Biochemist: Which surface does this minibinder cover on its target, the UPF0246 protein VS_0505?

The target sequence is MLVVVSPAKTLDYESPLATERFSQPEFVEHSAELIEVCRKLTPADVSALMKVSDKIAGLNVARFEQWSETFTQENARQAILAFKGDVYTGLDAETLSDDDFDYAQNHLRMLSGLYGLLKPLDLMQPYRLEMGTRLANERGTNLYQFWGNIITDKLNEALNAQGDNVLINLASNEYFKAVKPKSLDGQIITPVFKDCKNGQYKVISFYAKKARGMMARYIIENKIDSVEALTRFDTAGYYFVEEESNAKELVFKREEQN

The 91-residue starting binder is MSIEEELIELLEDLIEDLLTYPKKELDDIAKEALKHIDKLFKKYLGPNAKEATEDGKAEVKFEIEKVLKVAKENAPKKVYDERFSLLKFFF

This is the structural model for those sequences.
């Protein structure tokens, strides 16, 4: 089965690398086209477009200027090690084995506004460009139009190469909207993670993000290859709730955490 | 890696949840965000302790309470505006 996750806004280019192994991103020419569009933006344009402070806008103007079509370990690092935040805290890539990285390279994909779709070990230069950004470009008025079928076609290649037809959606709605479900050669399954507070079960975004990361890790470490095996996920006190689940959504809950 | 970037992501997640749930559930959501802040500060107190202080933690908690108050008034634009006020502590 194939797993998709969101990127993170928080990037780490300073910590020691957990692996020296890397690959090259596959859509560099597409990314270069987007960079040329972004290089025309002033700091004020970036601030308004991305709803960020002037300081973050200035940082990202510099990132766009410094971006290069040549990816090396000097200017880039593996995407799975560069992204930080709650999903990547749950994934905990720094403790993956070489065998786990091999499995992840074939079974985990990371959605990106700038790169389209990344494998875990693909070298990535620092950026901020969220998939939902309304960036006018040569292909349309937003990034969903820019990427068109490109991301879905690449996902289909991975599904066909594995000889299965199951995509596990651990991405946010903003990022998964770049995938065209009618054109996907597979069944989409979405795990849902609910936490209990005062007797009420709800999705709390930062807990759900960490749980998505823990589910991705569970799939990688155990080489999960069936929907039934997904329902045995019990990390951090989560348990499967069959009566609230269906063919498209697998509901997991945990009791109130102290 | 700095605690400020993770606090920004936490705040964005908090605002999304505060805009999703009924007014009477917002205190529970805010309490969980405060617990998550304590975990983030604990994570970064080691080699990066100079960037995270008890005063900084108290100010982040204070700004979260302001955002919660605005969310309870059903004022979505003001909730987004308070997000930018909080960012000023770290930029």
């Amino acid at each position: 089965m194939l797993v998709v996750v969101s990127p993170a806004k928080t990037l780490d280019y300073e910590s020691p690398l957990a692996t020296e192994r890397f690959s090259q991103p596959e859509f560099v020419e597409h990314s270069a086209e987007l960079i040329e569009v972004c290089r025309k933006l002033t700091p004020a344009d970036v601030s308004a477009l991305m709803k960020v402070s002037d300081k973050i806008a200035g940082l990202n103007v510099a990132r766009f200027e410094q971006w290069s079509e040549t990816f090396t370990q000097e200017n880039a690092r593996q995407a799975i090690l560069a992204f930080k935040g709650d999903v990547y805290t749950g994934l905990d890539a720094e403790t993956l084995s070489d065998d786990d990285f091999d499995y992840a390279q074939n079974h985990l994909r990371m959605l990106s506004g700038l790169y389209g779709l990344l494998k875990p070990l693909d070298l990535m230069q620092p950026y901020r460009l969220e998939m939902g950004t309304r960036l006018a470009n040569e292909r349309g008025t937003n990034l969903y139009q820019f990427w068109g079928n490109i991301i879905t076609d690449k996902l289909n290649e991975a599904l066909n190469a594995q000889g299965d037809n199951v995509l596990i959606n651990l991405a946010s709605n903003e990022y998964f909207k770049a995938v065209k479900p009618k054109s996907l050669d597979g069944q989409i399954i979405t795990p849902v993670f609910k936490d209990c507070k005062n007797g009420q079960y709800k999705v709390i975004s930062f807990y759900a993000k960490k749980a998505r990361g823990m589910m991705a890790r569970y799939i990688i470490e155990n080489k999960i290859d069936s929907v039934e095996a997904l329902t045995r996920f019990d990390t951090a006190g989560y348990y499967f709730v069959e009566e609230e689940s269906n063919a498209k959504e697998l509901v997991f809950k945990r009791e109130e955490q102290n | 890696m700095s605690i400020e970037e993770e606090l920004i992501e936490l705040l964005e997640d908090l605002i999304e949840d505060l805009l999703t749930y009924p007014k009477k559930e917002l205190d529970d959501i805010a309490k969980e965000a405060l617990k998550h802040i304590d975990k983030l500060f604990k994570k970064y107190l080691g080699p990066n302790a100079k960037e995270a202080t008890e005063d900084g933690k108290a100010e982040v908690k204070f700004e979260i309470e302001k955002v919660l108050k605005v969310a309870k008034e059903n004022a979505p634009k003001k909730v987004y505006d308070e997000r930018f006020s909080l960012l000023k502590f770290f930029f």

Structural biologist: It covers a lysine-rich stretch of loops and helices. Binder helix 1 runs past the target's Lys9, Thr10, Ser205 and Lys209, while helix 2 faces its Lys197, Lys202, Phe206 and Tyr207. The binder's C-terminal end rests against the target between Lys51 and Ile56. Every structure and binding outcome here is computed, not measured.

Biochemist: Could K35S boost the binder's affinity for the target?

Structural biologist: No, it is predicted to reduce binding sharply. Binder Lys35, in helix 2, sits near the target's Lys197, so removing a positive charge might seem helpful. Yet with serine, the binder cannot be placed reliably on the target. The old contact doesn't explain that loss.

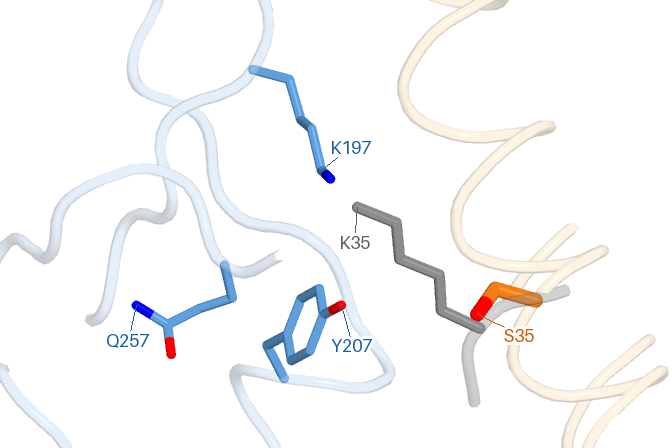
K35S near target Lys197, Tyr207 and Gln257, with the old side chain gray, the new one orange and target residues blue. Throughout, dashed lines are the polar contacts of just the one model drawn; only those that persist from model to model count as bonds in the text.

Biochemist: Would swapping the incumbent, our starting design, for the M1N candidate improve binding?

Structural biologist: No, it is a lateral change in the predictions. The binder's N-terminal Met1 lies against target Lys84, whereas asparagine only grazes target Thr10 and Leu11. That methionine contact seems to matter little, and the incumbent stays.

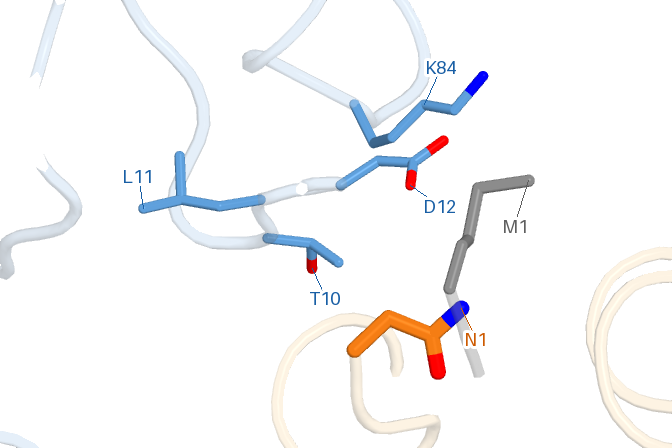
M1N with target Thr10, Leu11, Asp12 and Lys84.

Biochemist: Would I8M disrupt binding?

Structural biologist: No, predicted binding looks undisturbed. Ile8, in binder helix 1, just brushes target Ile56, and the more flexible methionine makes only glancing contact with Ile56 and Arg128 of the target. Neither packs firmly, and Ile8 is retained.

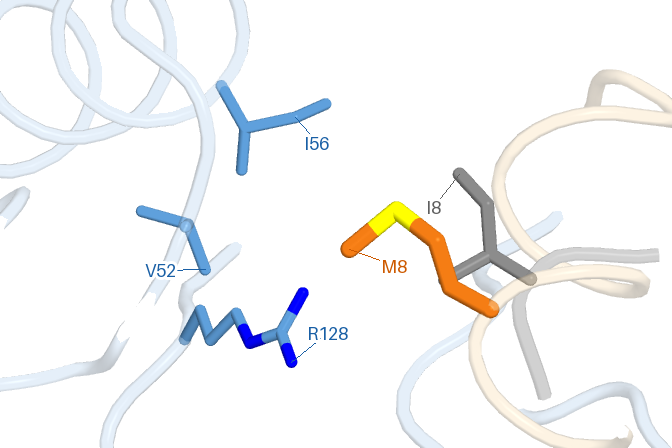
I8M with target Val52, Ile56 and Arg128.

Biochemist: Does the D13N candidate bind more tightly than the incumbent?

Structural biologist: No, it is expected to bind far less tightly. Asp13, in binder helix 1, rests against target Ser205 and forms a salt bridge with Lys209, though it also lies near the target's acidic Asp86. Asparagine keeps the shape without the charge, and no convincing complex emerges. Losing the bridge may contribute, or the amide may fit poorly here.

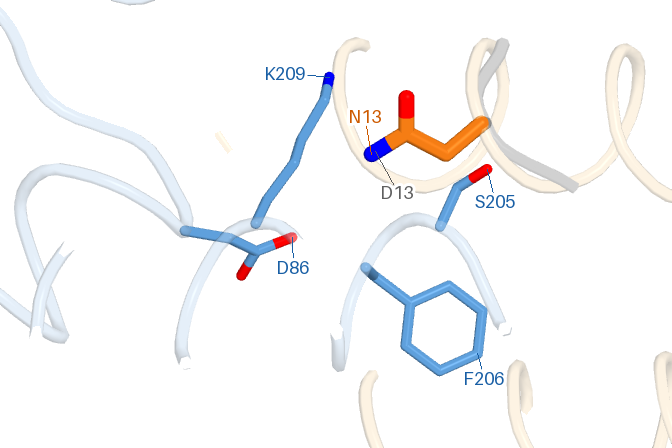
D13N overlaid on the earlier pose, with target Asp86, Ser205, Phe206 and Lys209.

Biochemist: Could E9Y strengthen binding?

Structural biologist: No, predicted binding falls steeply. Binder Glu9, also in helix 1, hydrogen-bonds to the target's Thr10 and to its backbone at Lys9. With tyrosine, the binder's position becomes uncertain. A bulky ring probably cannot reproduce the way a carboxylate engages that loop.

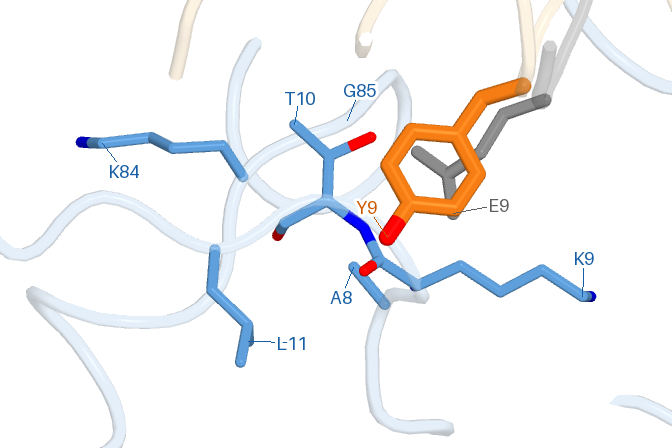
E9Y overlaid on the earlier pose, with target Lys9, Thr10, Lys84 and Gly85.

Biochemist: Would replacing the incumbent with the E25K candidate be an improvement?

Structural biologist: No, a large predicted setback. Glu25, in binder helix 2, lies along target Lys202 and forms a salt bridge with it. Lysine would put two positive charges together, which plausibly explains why this candidate has no dependable binding mode.

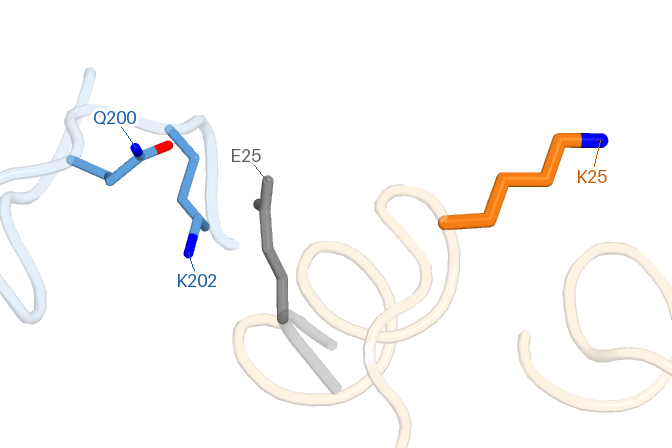
E25K overlaid on the earlier pose, with target Gln200 and Lys202.

Biochemist: Would E32Q interfere with binding?

Structural biologist: Yes, modelled binding is severely disrupted. Glu32, in binder helix 2, nestles among the target's Lys197, Phe206 and Tyr207, making a salt bridge to the lysine and a hydrogen bond to the tyrosine. The glutamine version cannot be placed with confidence. Since an amide can still form hydrogen bonds, the charge is probably what matters.

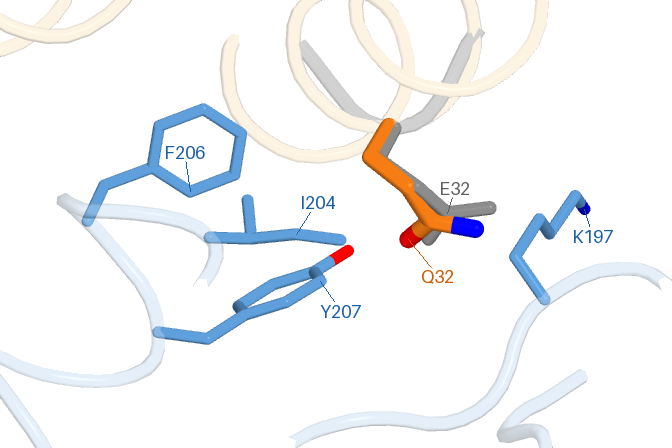
E32Q overlaid on the earlier pose, with target Lys197, Ile204, Phe206 and Tyr207.

Biochemist: Does the H36K candidate hold the target more tightly?

Structural biologist: No, much less tightly, according to the predictions. His36, in binder helix 2, hydrogen-bonds to target Asp86 and leans on target Phe206. Lysine could in principle pair with the aspartate, but no well-defined complex results. A compact ring may suit this aromatic patch better than a long, charged chain.

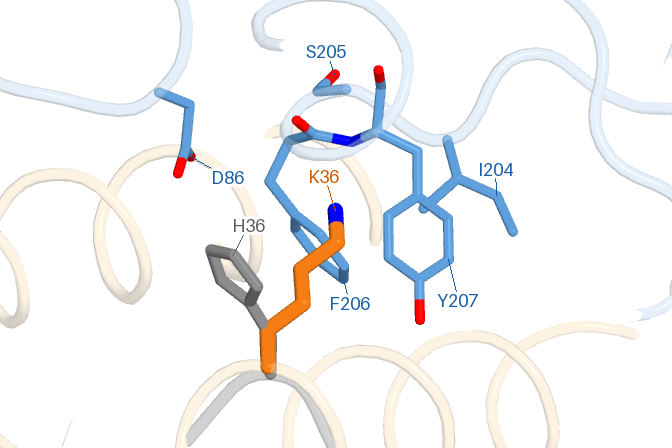
H36K overlaid on the earlier pose, with target Asp86, Phe206 and Tyr207.

Biochemist: Could A33Y boost affinity?

Structural biologist: Yes, it is predicted to boost binding greatly. Ala33, in binder helix 2, contacts target Phe206, while tyrosine reaches both Phe206 and Ile204. The ring probably covers hydrophobic surface that a methyl group leaves exposed. Although binder His36 loses its hydrogen bond to target Asp86, this candidate becomes the incumbent.

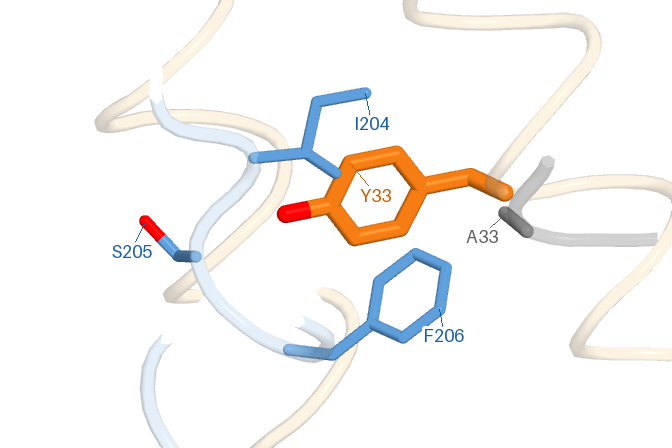
A33Y with target Ile204, Ser205 and Phe206.

Biochemist: With Tyr33 in place, would adopting E25K improve on the incumbent?

Structural biologist: No, it is again a major setback in the predictions. Binder Lys25 still lies against target Lys202, but the salt bridge is gone, as is one that the incumbent makes between its Glu9 and target Lys209. The added aromatic packing apparently cannot offset this charge reversal.

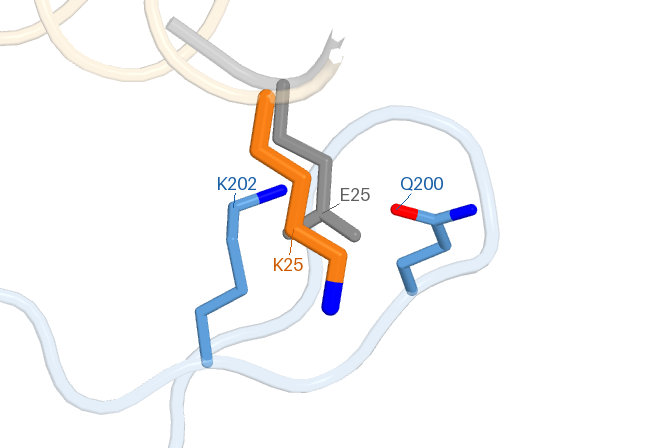
E25K with target Gln200 and Lys202.

Biochemist: Would E6Q disrupt binding?

Structural biologist: Yes, computed binding weakens. Glu6, in binder helix 1, only skims target Thr10, and glutamine makes no lasting contact. Elsewhere, binder Glu9 loses its packing against target Lys9 and its bridge to Lys209, and now lies near the target's like-charged Asp86. Binder Glu25 also stops packing against target Lys202. Binder Glu9 and Tyr33 gain hydrogen bonds to target Thr10 and the Phe206 backbone, respectively, but these seem insufficient. The cost looks indirect.

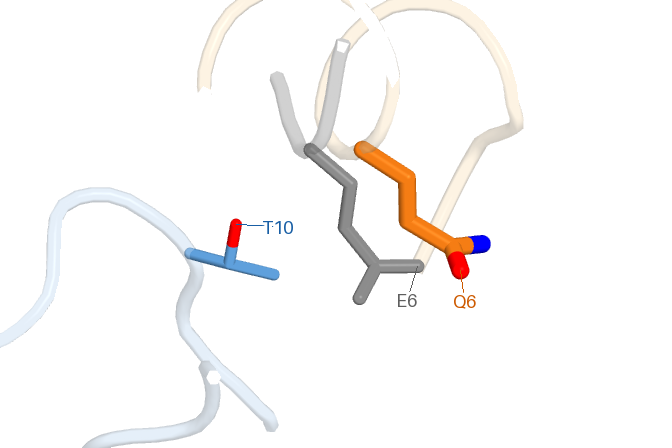
E6Q with target Thr10.

Biochemist: Does the D17N candidate bind more tightly than the incumbent?

Structural biologist: No, less tightly, as modelled. Asp17, in binder helix 1, packs against target Ile204 and Ser205 and hydrogen-bonds to the serine's side chain and backbone. Asparagine keeps those bonds and adds one to the target's Val203 backbone, but loses the packing. Binder Glu32 and Tyr33 also come away from target Ile204, suggesting that a close fit there outweighs an extra hydrogen bond.

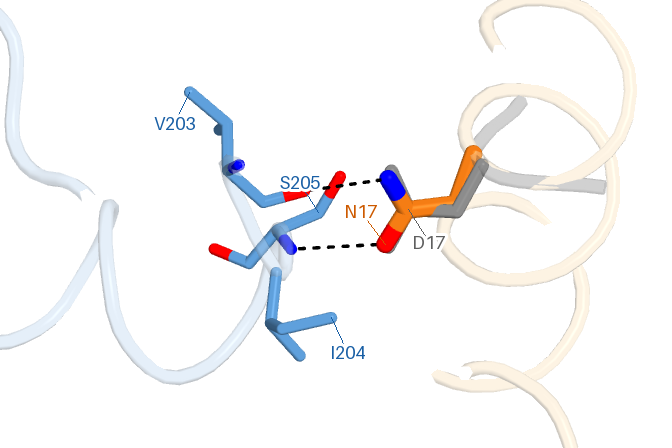
D17N with target Val203, Ile204 and Ser205.

Biochemist: Could D13S increase affinity?

Structural biologist: Yes, predicted binding improves. Binder Ser13 replaces aspartate's salt bridge to target Lys209 with a hydrogen bond, fits against target Ser205 and Phe206, and removes a negative charge near target Asp86. The binder shifts: its Glu5 pairs with target Lys84, and its Glu9 trades contacts with target Lys9 and Lys209 for Gly85 and the Asp86 backbone. A bridge from binder Glu4 to target Lys55 is lost.

Asparagine also removes the charge yet fares badly, so serine's smaller size may be the difference, although only the serine candidate has Tyr33. The incumbent is now A33Y+D13S.

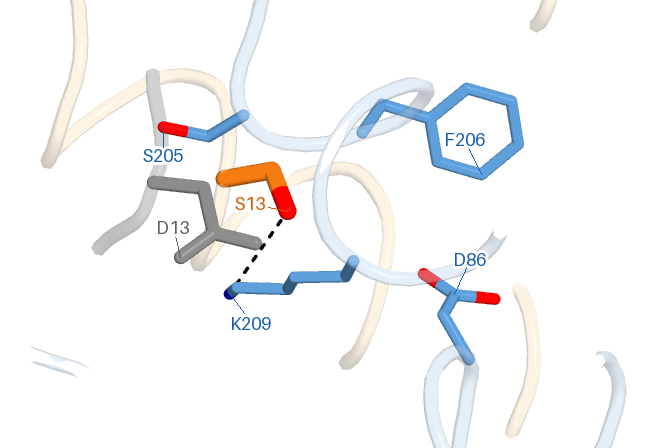
D13S with target Asp86, Ser205, Phe206 and Lys209.

Biochemist: Would trading that incumbent for the E16D candidate improve binding?

Structural biologist: No, a predicted setback. Glu16, in binder helix 1, hydrogen-bonds to target Ser205 and forms a salt bridge with target Lys209. Aspartate has the same charge but is one methylene shorter, and it merely grazes the serine. Reach appears to be essential to both interactions.

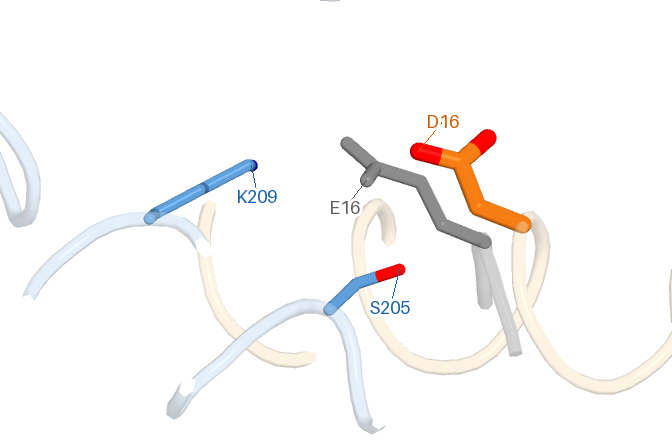
E16D with target Ser205 and Lys209.

Biochemist: Would K42L disrupt binding?

Structural biologist: No, it greatly enhances predicted binding. Neither lysine nor leucine at this position in binder helix 2 makes a persistent target contact. Elsewhere, binder helix 3 gains a salt bridge from Asp55 to target Lys55 and a hydrogen bond from Glu59 to target Ser53. Binder Met1 picks up target Gly85, while binder Asp17 loses its bond to the side chain of target Ser205. Leucine might alter how the binder's helices settle together, but the contacts don't establish the cause. K42L joins the incumbent.

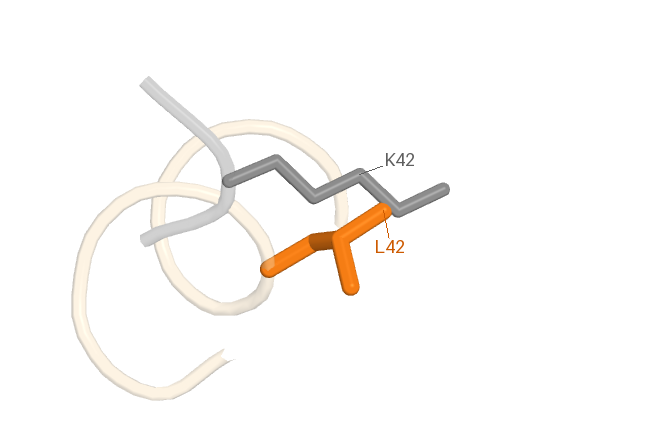
K42L with the old binder overlaid on the new pose and no target residue close enough to draw.

Biochemist: Does the F62Y candidate bind more tightly than the incumbent?

Structural biologist: No, it is expected to bind far less tightly. Phe62, in binder helix 3, lies against the target's Lys51, Val52 and Ser53, whereas tyrosine keeps no stable contact. The added hydroxyl may crowd that loop or be costly to bury, so Phe62 stays.

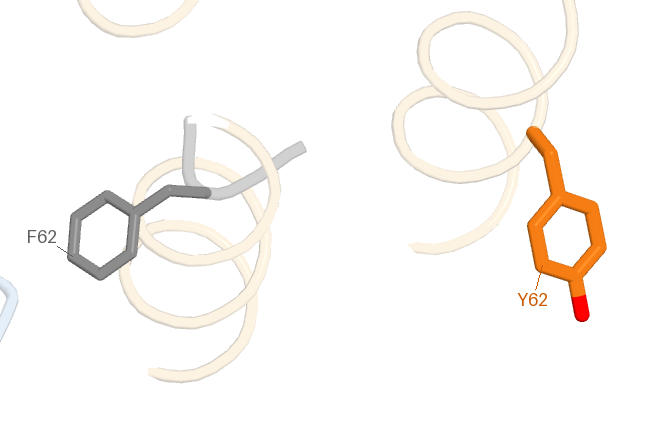
F62Y with the old binder overlaid on the new pose and no target residue close enough to draw.

Biochemist: Which design comes out best overall?

Structural biologist: D13S+A33Y+K42L, which is predicted to bind far better than the starting design and has a confidently modelled interface.

Its sequence is MSIEEELIELLESLIEDLLTYPKKELDDIAKEYLKHIDKLFLKYLGPNAKEATEDGKAEVKFEIEKVLKVAKENAPKKVYDERFSLLKFFF

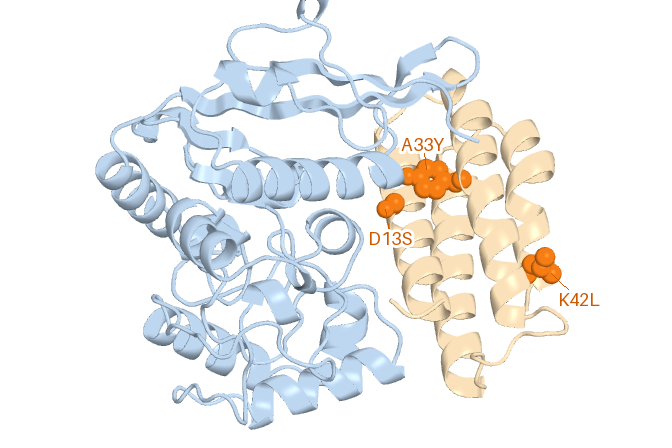
The whole final complex, with the target pale blue, the binder pale orange and the side chains changed by D13S+A33Y+K42L as orange spheres.

Biochemist: What does this target want from a binder?

Structural biologist: The predictions favor aromatic packing flanked by acids that reach the target's lysines. On the binder, Tyr33 covers target Ile204 and Phe206, His36 meets target Phe206 and Tyr207, and Phe62 fits the target loop from Lys51 to Ser53. Binder glutamates at 16, 25 and 32 pair with target Lys209, Lys202 and Lys197, respectively, while binder Glu9 and Asp17 engage the target backbone. A small, polar serine is preferred at binder position 13, and leucine at 42, away from the interface.

They disfavor reversing the binder's charge at 25, shortening its Glu16, placing tyrosine at 9 or 62, putting lysine at 36, or converting the acids at 6, 13, 17 or 32 to amides. They also favor keeping binder Lys35 over serine, so a nearby like charge is not reason enough to remove a residue.